# Reading an antibody interface with PrsA, one variant at a time

The starting design was an antibody Fv modelled against the PpiC domain of the foldase PrsA from Clostridium tetani. All structures and binding outcomes here were computed, not measured.

Target sequence: KPTFHAQHVLVKTEEEAKKVKARLDKGEDIKKIAKELSIDPSAKENSGDLGKAPYSSMVKPFADAIVKLNKGEISQPVKSQFGYHVIKLID

Starting design: VH: QVQLVQSGAEVKKPGASVKVSCKASGYIFDAYIMHWVRQAPGQGLEWMGYILPFIDETKYHQNFKDRVTMTRDTSISTAYMELSRLRSDDTAVYYCARDKHPLYIPTAMGYWGQGTTVTVSS VL: DIVMSQSPSSLSASVGDRVTITCKSSQSLLSDNGDSDFLAWYQQKPGKSPKLLIYWVDDLESGVPDRFSGSGSGTDFTLTISSLQPEDFATYYCQQSYDGYTFGQGTKLEIK

Computed backbone of the complex, before any changes:
């Protein structure tokens, strides 16, 4: 059963997500940004690291974004019912 | 340790309402879906709905949507299920149950409260 | 609603037996990309809360003995206990999470 390992930062607005994307594209550490800015309550414990899971177990907008990413790639802002995600595919 | 501690047993008359509480500890309350499941005496498990505490959104099973309200108070890490217009066939044990994984990876009900017996009788 | 049908409704078995319980869904639980089915198994002993055994068909919950295993895909799923132990006498439920959440009616496993 194939799994994906992803990290993300969740923010409230698309504008905030674009700023996060820009910082990540410049090489900033996603775990540090997640601890700083992510509104995902779990980020306090996992620093935005979602672990490994089957792609389809994730909420649909998130899953759809992951299948378009290559290893190490960072998504454009992804809207879900929770806000805007910036996703990095680790593996 | 993840713990879900529910309020005590209730005896109600038909037509009344009941509100069951579920106090959570040992994890970040807002990060996980909280389900409510009931079980009538000698019967199987029946999913009633869930609440997403982080965004205060609910999804109810069709059978309960007209009579159930699920709420939470994040300041005390507590979820609530209120069932109105009670009838005798609502007699059951009511459970809260936390999803195994955080809200973005809904999976299965990994942790369960001890159950709250609600008896509806004339 | 996706209906979950378990078979058998009850069975008697001896310690050491291999036991299988089946679960059929009224529609496929397979994800759109075919990478997982949204099915879980629970054990419940009298007077106790249910306990998660298996999620995503065949992933064993932490602390669950490896004599428990799951298999299947689509609409047909099986829970297997490879060598029944005295503590395994309980009622077992399957549960889908593909669309909403529904449980099978349960399978009661009794000591022979």
């Amino acid at each position: 059963k194939p799994t994906f390992h992803a990290q993300h930062v969740l923010v409230k607005t698309e504008e905030e997500a674009k700023k996060v994307k820009a910082r990540l594209d410049k090489g900033e550490d996603i775990k540090k940004i997640a601890k700083e800015l992510s509104i995902d309550p779990s980020a306090k414990e996992n620093s935005g690291d979602l672990g490994k899971a089957p792609y389809s177990s994730m909420v649909k907008p998130f899953a759809d974004a992951i299948v378009k990413l290559n290893k190490g790639e960072i998504s454009q802002p992804v809207k879900s019912q929770f806000g805007y995600h910036v996703i990095k595919l680790i593996d | 340790q993840v713990q879900l501690v529910q309020s005590g047993a209730e005896v109600k008359k038909p037509g009344a309402s009941v509100k069951v509480s579920c106090k959570a500890s040992g994890y970040i309350f807002d990060a996980y879906i909280m389900h409510w499941v009931r079980q009538a005496p000698g019967q199987g498990l029946e999913w009633m709905g869930y609440i997403l505490p982080f965004i205060d959104e609910t999804k109810y099973h069709q059978n309960f949507k007209d009579r159930v309200t699920m709420t939470r108070d994040t300041s005390i890490s507590t979820a609530y299920m209120e069932l109105s217009r009670l009838r005798s066939d609502d007699t059951a044990v009511y459970y809260c149950a936390r999803d195994k994984h955080p809200l973005y990876i809904p999976t299965a009900m990994g942790y369960w409260g001890q159950g709250t017996t609600v008896t509806v009788s004339s | 609603d996706i209906v979950m049908s378990q078979s058998p409704s009850s069975l008697s078995a001896s310690v050491g037996d291999r036991v299988t319980i089946t679960c059929k869904s009224s529609q496929s639980l397979l994800s759109d990309n075919g990478d997982s089915d949204f099915l879980a198994w629970y054990q419940q002993k009298p007077g106790k809360s249910p306990k998660l055994l298996i999620y995503w068909v065949d992933d064993l919950e932490s602390g669950v003995p490896d004599r428990f295993s799951g298999s299947g895909s689509g609409t047909d799923f099986t829970l297997t206990i490879s060598s029944l132990q005295p503590e395994d006498f309980a009622t077992y439920y399957c549960q889908q999470s593909y669309d909403g959440y529904t449980f099978g009616q349960g399978t009661k496993l009794e000591i022979k």

Numbering runs sequentially along each chain, and antibody residues are labelled heavy or light.

In CDR-H1, heavy Ile28, Asp30 and Ala31 gathered around target Pro41. Heavy Phe54 and Ile55 in CDR-H2 and Leu103 in CDR-H3 met target Phe82, while heavy Tyr104 hydrogen-bonded to target Val59, backbone to backbone. The light chain's CDR-L1 lay along target Pro54 to Ser56, and CDR-L2 formed salt bridges with target Lys1.

Each variant was made from, and compared with, the incumbent, meaning the best design so far.

## Heavy F54L

The predicted effect of heavy F54L was strongly negative. Phenylalanine had rested against target Leu10, Ile39, Pro41 and Phe82, but leucine yielded no reliable model of the complex. Although also hydrophobic, its shorter, branched side chain may have fitted this patch poorly.

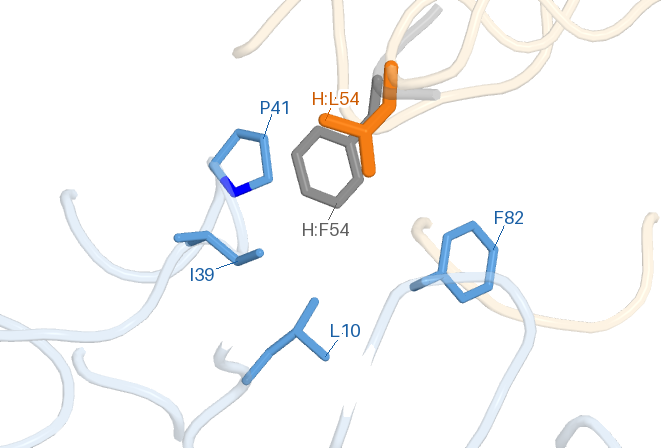
Heavy F54L, with the old side chain gray, the new one orange, and target Leu10, Ile39, Pro41 and Phe82 blue. Dashes in these pictures mark polar contacts in a single prediction; the description keeps to bonds found in a majority of the models.

## Heavy I105Q

Heavy I105Q left predicted binding essentially unchanged. Isoleucine had touched target Ala53 and Ser57; glutamine kept only Ser57, adding a backbone hydrogen bond to it. Heavy His101 gained hydrogen bonds to target Asp40 and Ser42, while light Ser31 and Asp35 lost bonds to target Ser56. Gains and losses may have cancelled, and the change was not kept.

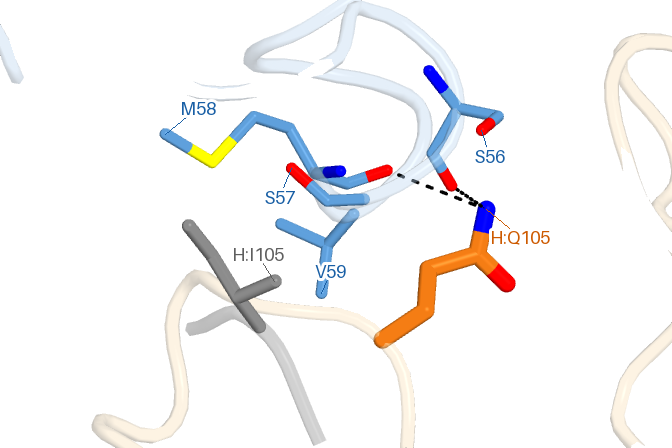
Heavy I105Q near target Ser56, Ser57, Met58 and Val59, with the old binder laid onto the new pose.

## Heavy A31V

Heavy A31V was far inferior by the score. Alanine had sat against target Pro41 and Ser42, and with valine the antibody could not be placed confidently. There may have been too little room beside this loop for a branched side chain.

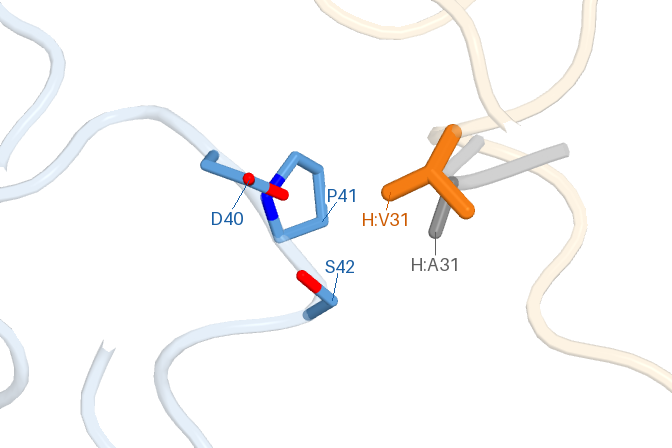
Heavy A31V beside target Asp40, Pro41 and Ser42.

## Light S31W

With light S31W, the predicted effect was neutral. Serine's hydrogen bond to target Ser56 gave way to packing against target Tyr55, Ser56 and Ala63. Light Asp37 gained a salt bridge to target Lys1, but light Asp35 lost its bonds to the target backbone. This apparently even trade left the incumbent in place.

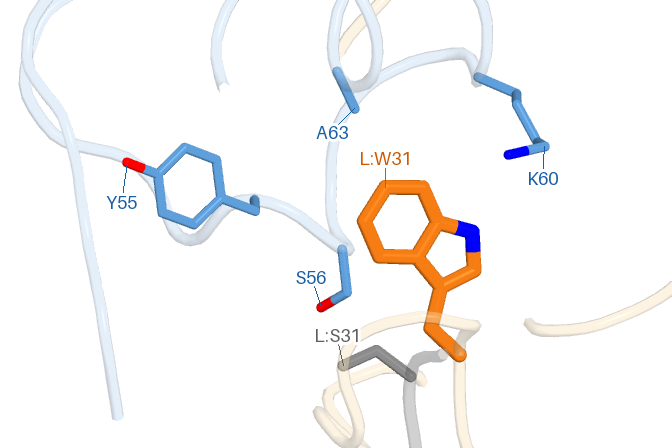
Light S31W with target Tyr55, Ser56, Lys60 and Ala63.

## Heavy F54T

Predicted binding was sharply reduced by heavy F54T. No dependable pose emerged, so the new contacts were unknown. Small, polar threonine was probably unable to cover the hydrophobic surface that phenylalanine had spanned between target Ile39 and Phe82.

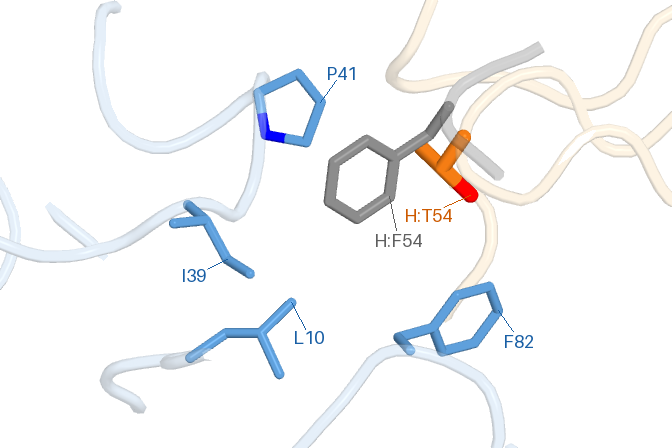
Heavy F54T laid onto the earlier design's pose, near target Leu10, Ile39, Pro41 and Phe82.

## Light D58W

Light D58W was expected neither to help nor to hurt. Aspartate's salt bridge with target Lys1 became tryptophan packing against the same residue. Lysine offers both a charge and a hydrocarbon stretch, which may explain why either partner served. The incumbent kept its aspartate.

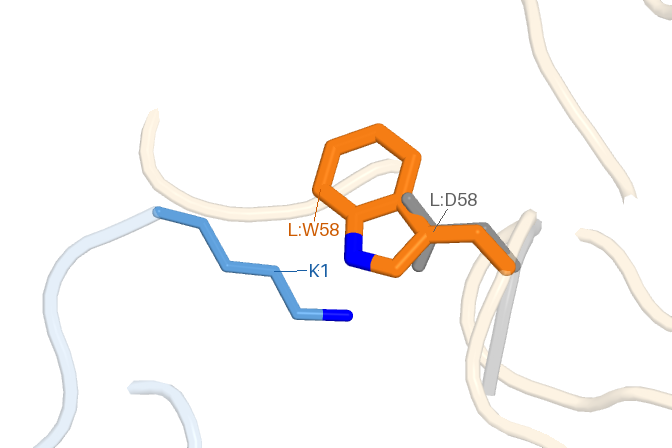
Light D58W next to target Lys1.

## Heavy F54R

The modelled interface deteriorated badly with heavy F54R. Phenylalanine's nonpolar contacts gave way to an uncertain pose. Burying arginine's charge among target Leu10, Ile39 and Phe82 would probably have been costly.

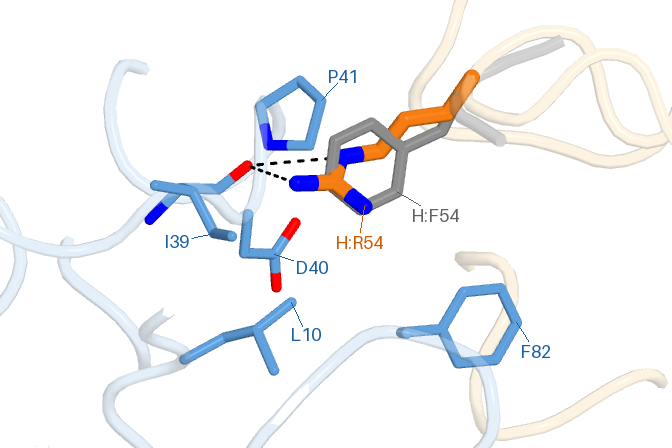
Heavy F54R with target Leu10, Ile39, Asp40, Pro41 and Phe82.

## Light N33D

Light N33D was about level with the incumbent by the score. Both side chains lay against target Tyr55, and the hydrogen bond moved from target Ser56 to that tyrosine. Light Asp35 gained packing against target Ser56, while light Ser36 lost target Pro54. The similarly shaped aspartate seemed merely to reshuffle contacts and was not adopted.

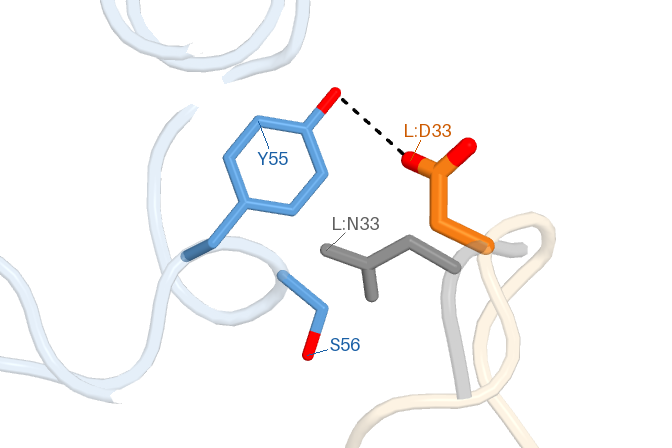
Light N33D beside target Tyr55 and Ser56.

## Heavy D30Y

Heavy D30Y was expected to hurt considerably. Aspartate had leaned on target Pro41, whereas tyrosine left the antibody's placement unresolved. The ring may have been too bulky, or the lost charge may have mattered to the loop.

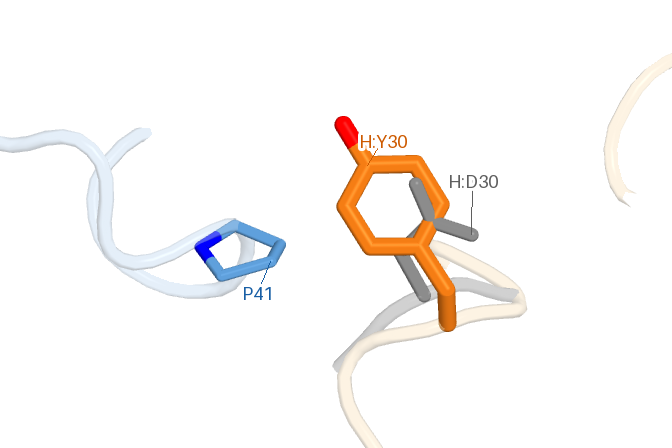
Heavy D30Y near target Pro41.

## Heavy A31Y

Heavy A31Y had a large negative predicted effect. Alanine's contact with target Pro41 and Ser42 was replaced by no trustworthy arrangement. Together with the valine variant, this suggested a tight space suited to a small side chain.

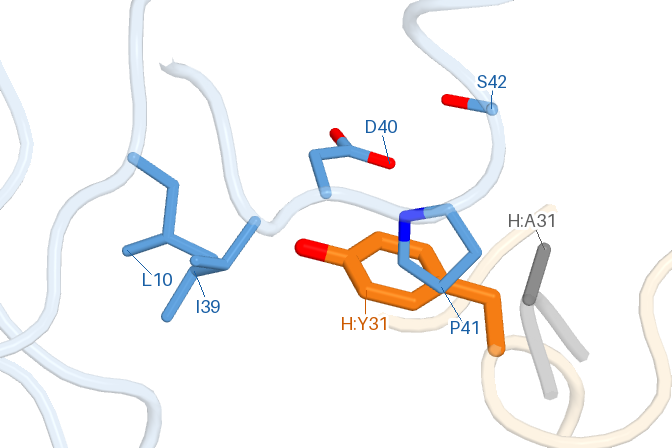
Heavy A31Y with target Leu10, Ile39, Asp40, Pro41 and Ser42.

## Heavy F54M

Predicted binding was roughly unchanged by heavy F54M. Methionine kept target Ile39 and Pro41 but lost Leu10 and Phe82, and light Asp35 lost its bond to the backbone of target Tyr55. A flexible, unbranched hydrophobic chain may have adapted where leucine could not. Phenylalanine stayed.

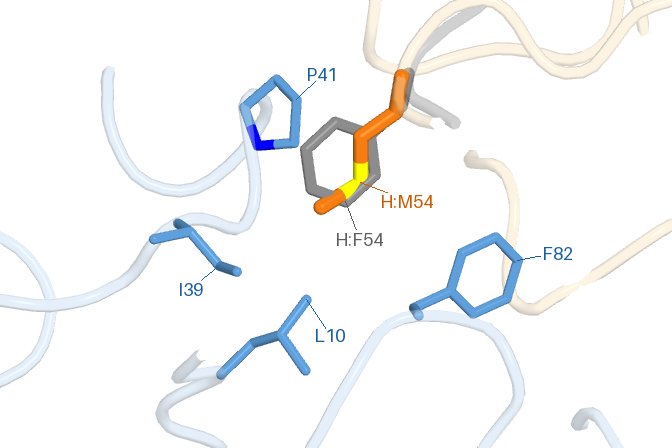
Heavy F54M near target Leu10, Ile39, Pro41 and Phe82.

## Heavy D30F

By the score, heavy D30F was greatly inferior. Aspartate had contacted target Pro41, but phenylalanine, like tyrosine, gave no credible pose. That pointed to ring bulk or loss of the carboxylate rather than tyrosine's hydroxyl. The starting design remained the incumbent.

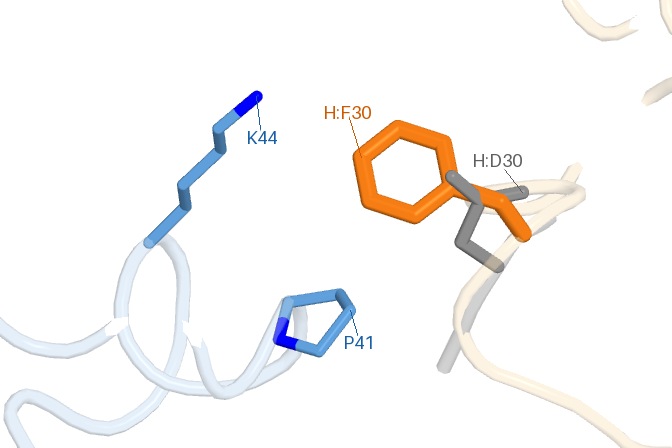
Heavy D30F beside target Pro41 and Lys44.

## Heavy L103Q

Predicted binding was greatly improved by heavy L103Q, and this variant became the incumbent. Glutamine lay against target Phe82 as leucine had, while heavy Ala31 drew back to only marginal contact with target Pro41 and Ser42. The contacts did not explain the gain. A polar side chain may have suited this part of CDR-H3 better.

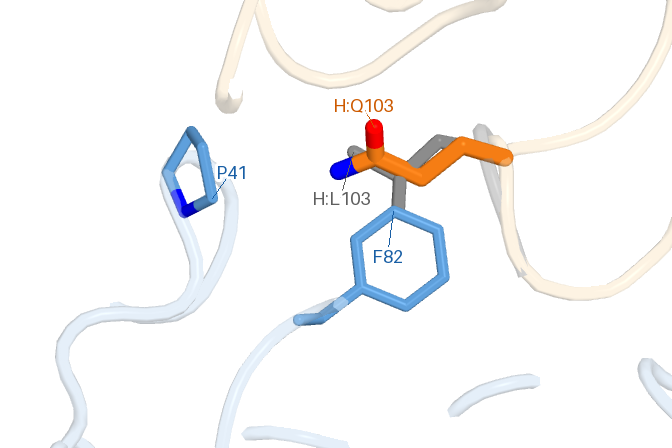
Heavy L103Q with target Pro41 and Phe82.

## Heavy P102L

The modelled interface improved with heavy P102L, and the change was carried forward. Proline had made no consistent target contact, whereas leucine reached target Leu50. That hydrophobic pairing plausibly helped, though removing proline's backbone constraint could also have contributed.

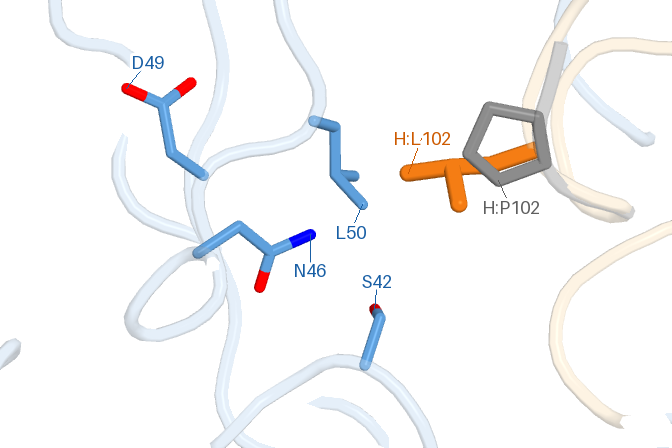
Heavy P102L near target Ser42, Asn46, Asp49 and Leu50.

## Heavy A31V and heavy I105G

Together, heavy A31V and I105G reduced predicted binding severely and were discarded. Alanine had only grazed target Pro41 and Ser42, and isoleucine had rested on target Ala53 and Ser57; the variant had no reliable pose. Valine alone had hurt in the starting design, while glycine may have removed packing and loosened CDR-H3. Their shares could not be separated here.

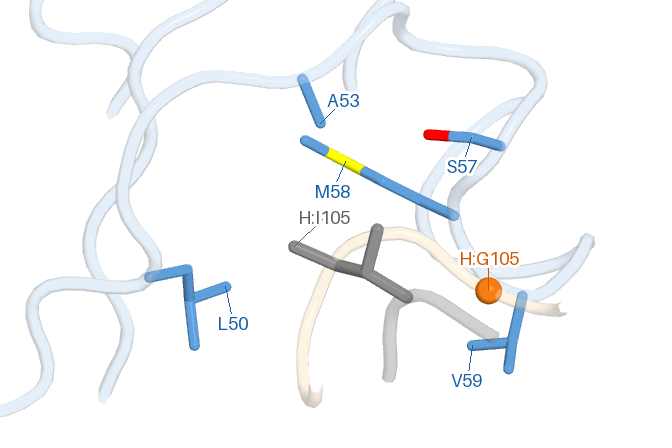
Heavy I105G laid onto the earlier design's pose, near target Leu50, Ala53, Ser57, Met58 and Val59.

## Heavy L52I and light S36V

Combining heavy L52I with light S36V had a positive predicted effect, and both entered the incumbent. Isoleucine kept leucine's contact with target Phe82. Valine kept serine's contact with target Pro54 and added Ser56, while light Asp35 gained packing against target Ser56 and lost target Pro2. The new side chains may have fitted more snugly, but neither change was tested alone.

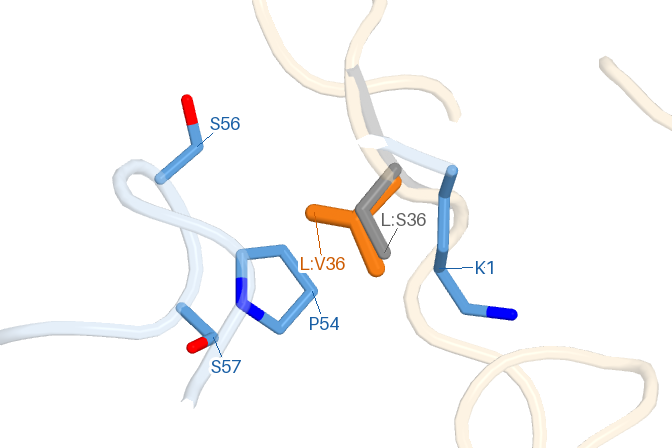
Light S36V with target Lys1, Pro54, Ser56 and Ser57.

## Heavy Y104F

Heavy Y104F made little difference to predicted binding and was not kept. In the incumbent, tyrosine nestled among target His8, Asp40, Leu50, Phe82 and His85 and hydrogen-bonded to Asp40. Phenylalanine lost that bond, kept the packing and the backbone bond to target Val59, and added target Leu10.

Elsewhere, heavy Phe54 regained target Phe82, and light Asn33 lost a hydrogen bond to target Tyr55. The hydroxyl appeared dispensable, perhaps because extra packing compensated.

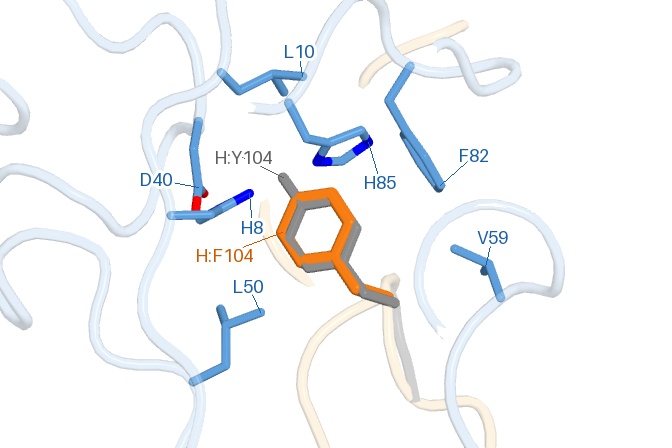
Heavy Y104F among target His8, Leu10, Asp40, Leu50, Val59, Phe82 and His85.

## Heavy L52I, P102L and L103Q with light S36V

The best design overall carried these four changes. It was far superior to the start by the score, and its interface was predicted with confidence.

Final design: VH: QVQLVQSGAEVKKPGASVKVSCKASGYIFDAYIMHWVRQAPGQGLEWMGYIIPFIDETKYHQNFKDRVTMTRDTSISTAYMELSRLRSDDTAVYYCARDKHLQYIPTAMGYWGQGTTVTVSS VL: DIVMSQSPSSLSASVGDRVTITCKSSQSLLSDNGDVDFLAWYQQKPGKSPKLLIYWVDDLESGVPDRFSGSGSGTDFTLTISSLQPEDFATYYCQQSYDGYTFGQGTKLEIK

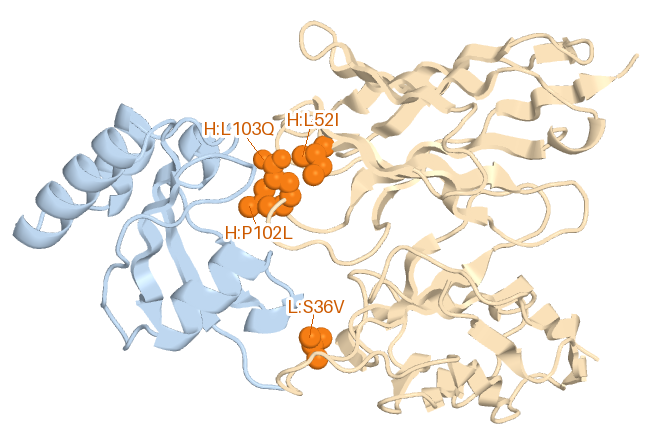
The whole final complex, with the target pale blue, the binder pale orange and the side chains that differ from the start as orange spheres.

## What this target wants from a binder

The predictions favored close packing around target Pro41, Leu50 and Phe82. On the heavy chain, that meant phenylalanine or methionine at 54, leucine at 102 and an aromatic ring at 104, whose backbone bonded to target Val59. More hydrophobicity was not always preferred: glutamine in place of heavy Leu103 gave the largest predicted gain. Heavy Ile52 and light Val36 were favored as a pair.

The light chain covered target Pro54 to Ser57 through polar Asn33 and Asp35 and nonpolar Val36, Phe38 and Trp56, with light Asp58 and Asp59 facing target Lys1. This side seemed more forgiving, since the changes at light 31, 33 and 58 were neutral.

The predictions disfavored aromatic rings at heavy 30, valine or tyrosine in place of the small heavy Ala31, and leucine, threonine or arginine at heavy 54. All three positions started against target Pro41, where side-chain size and shape appeared to need the most care.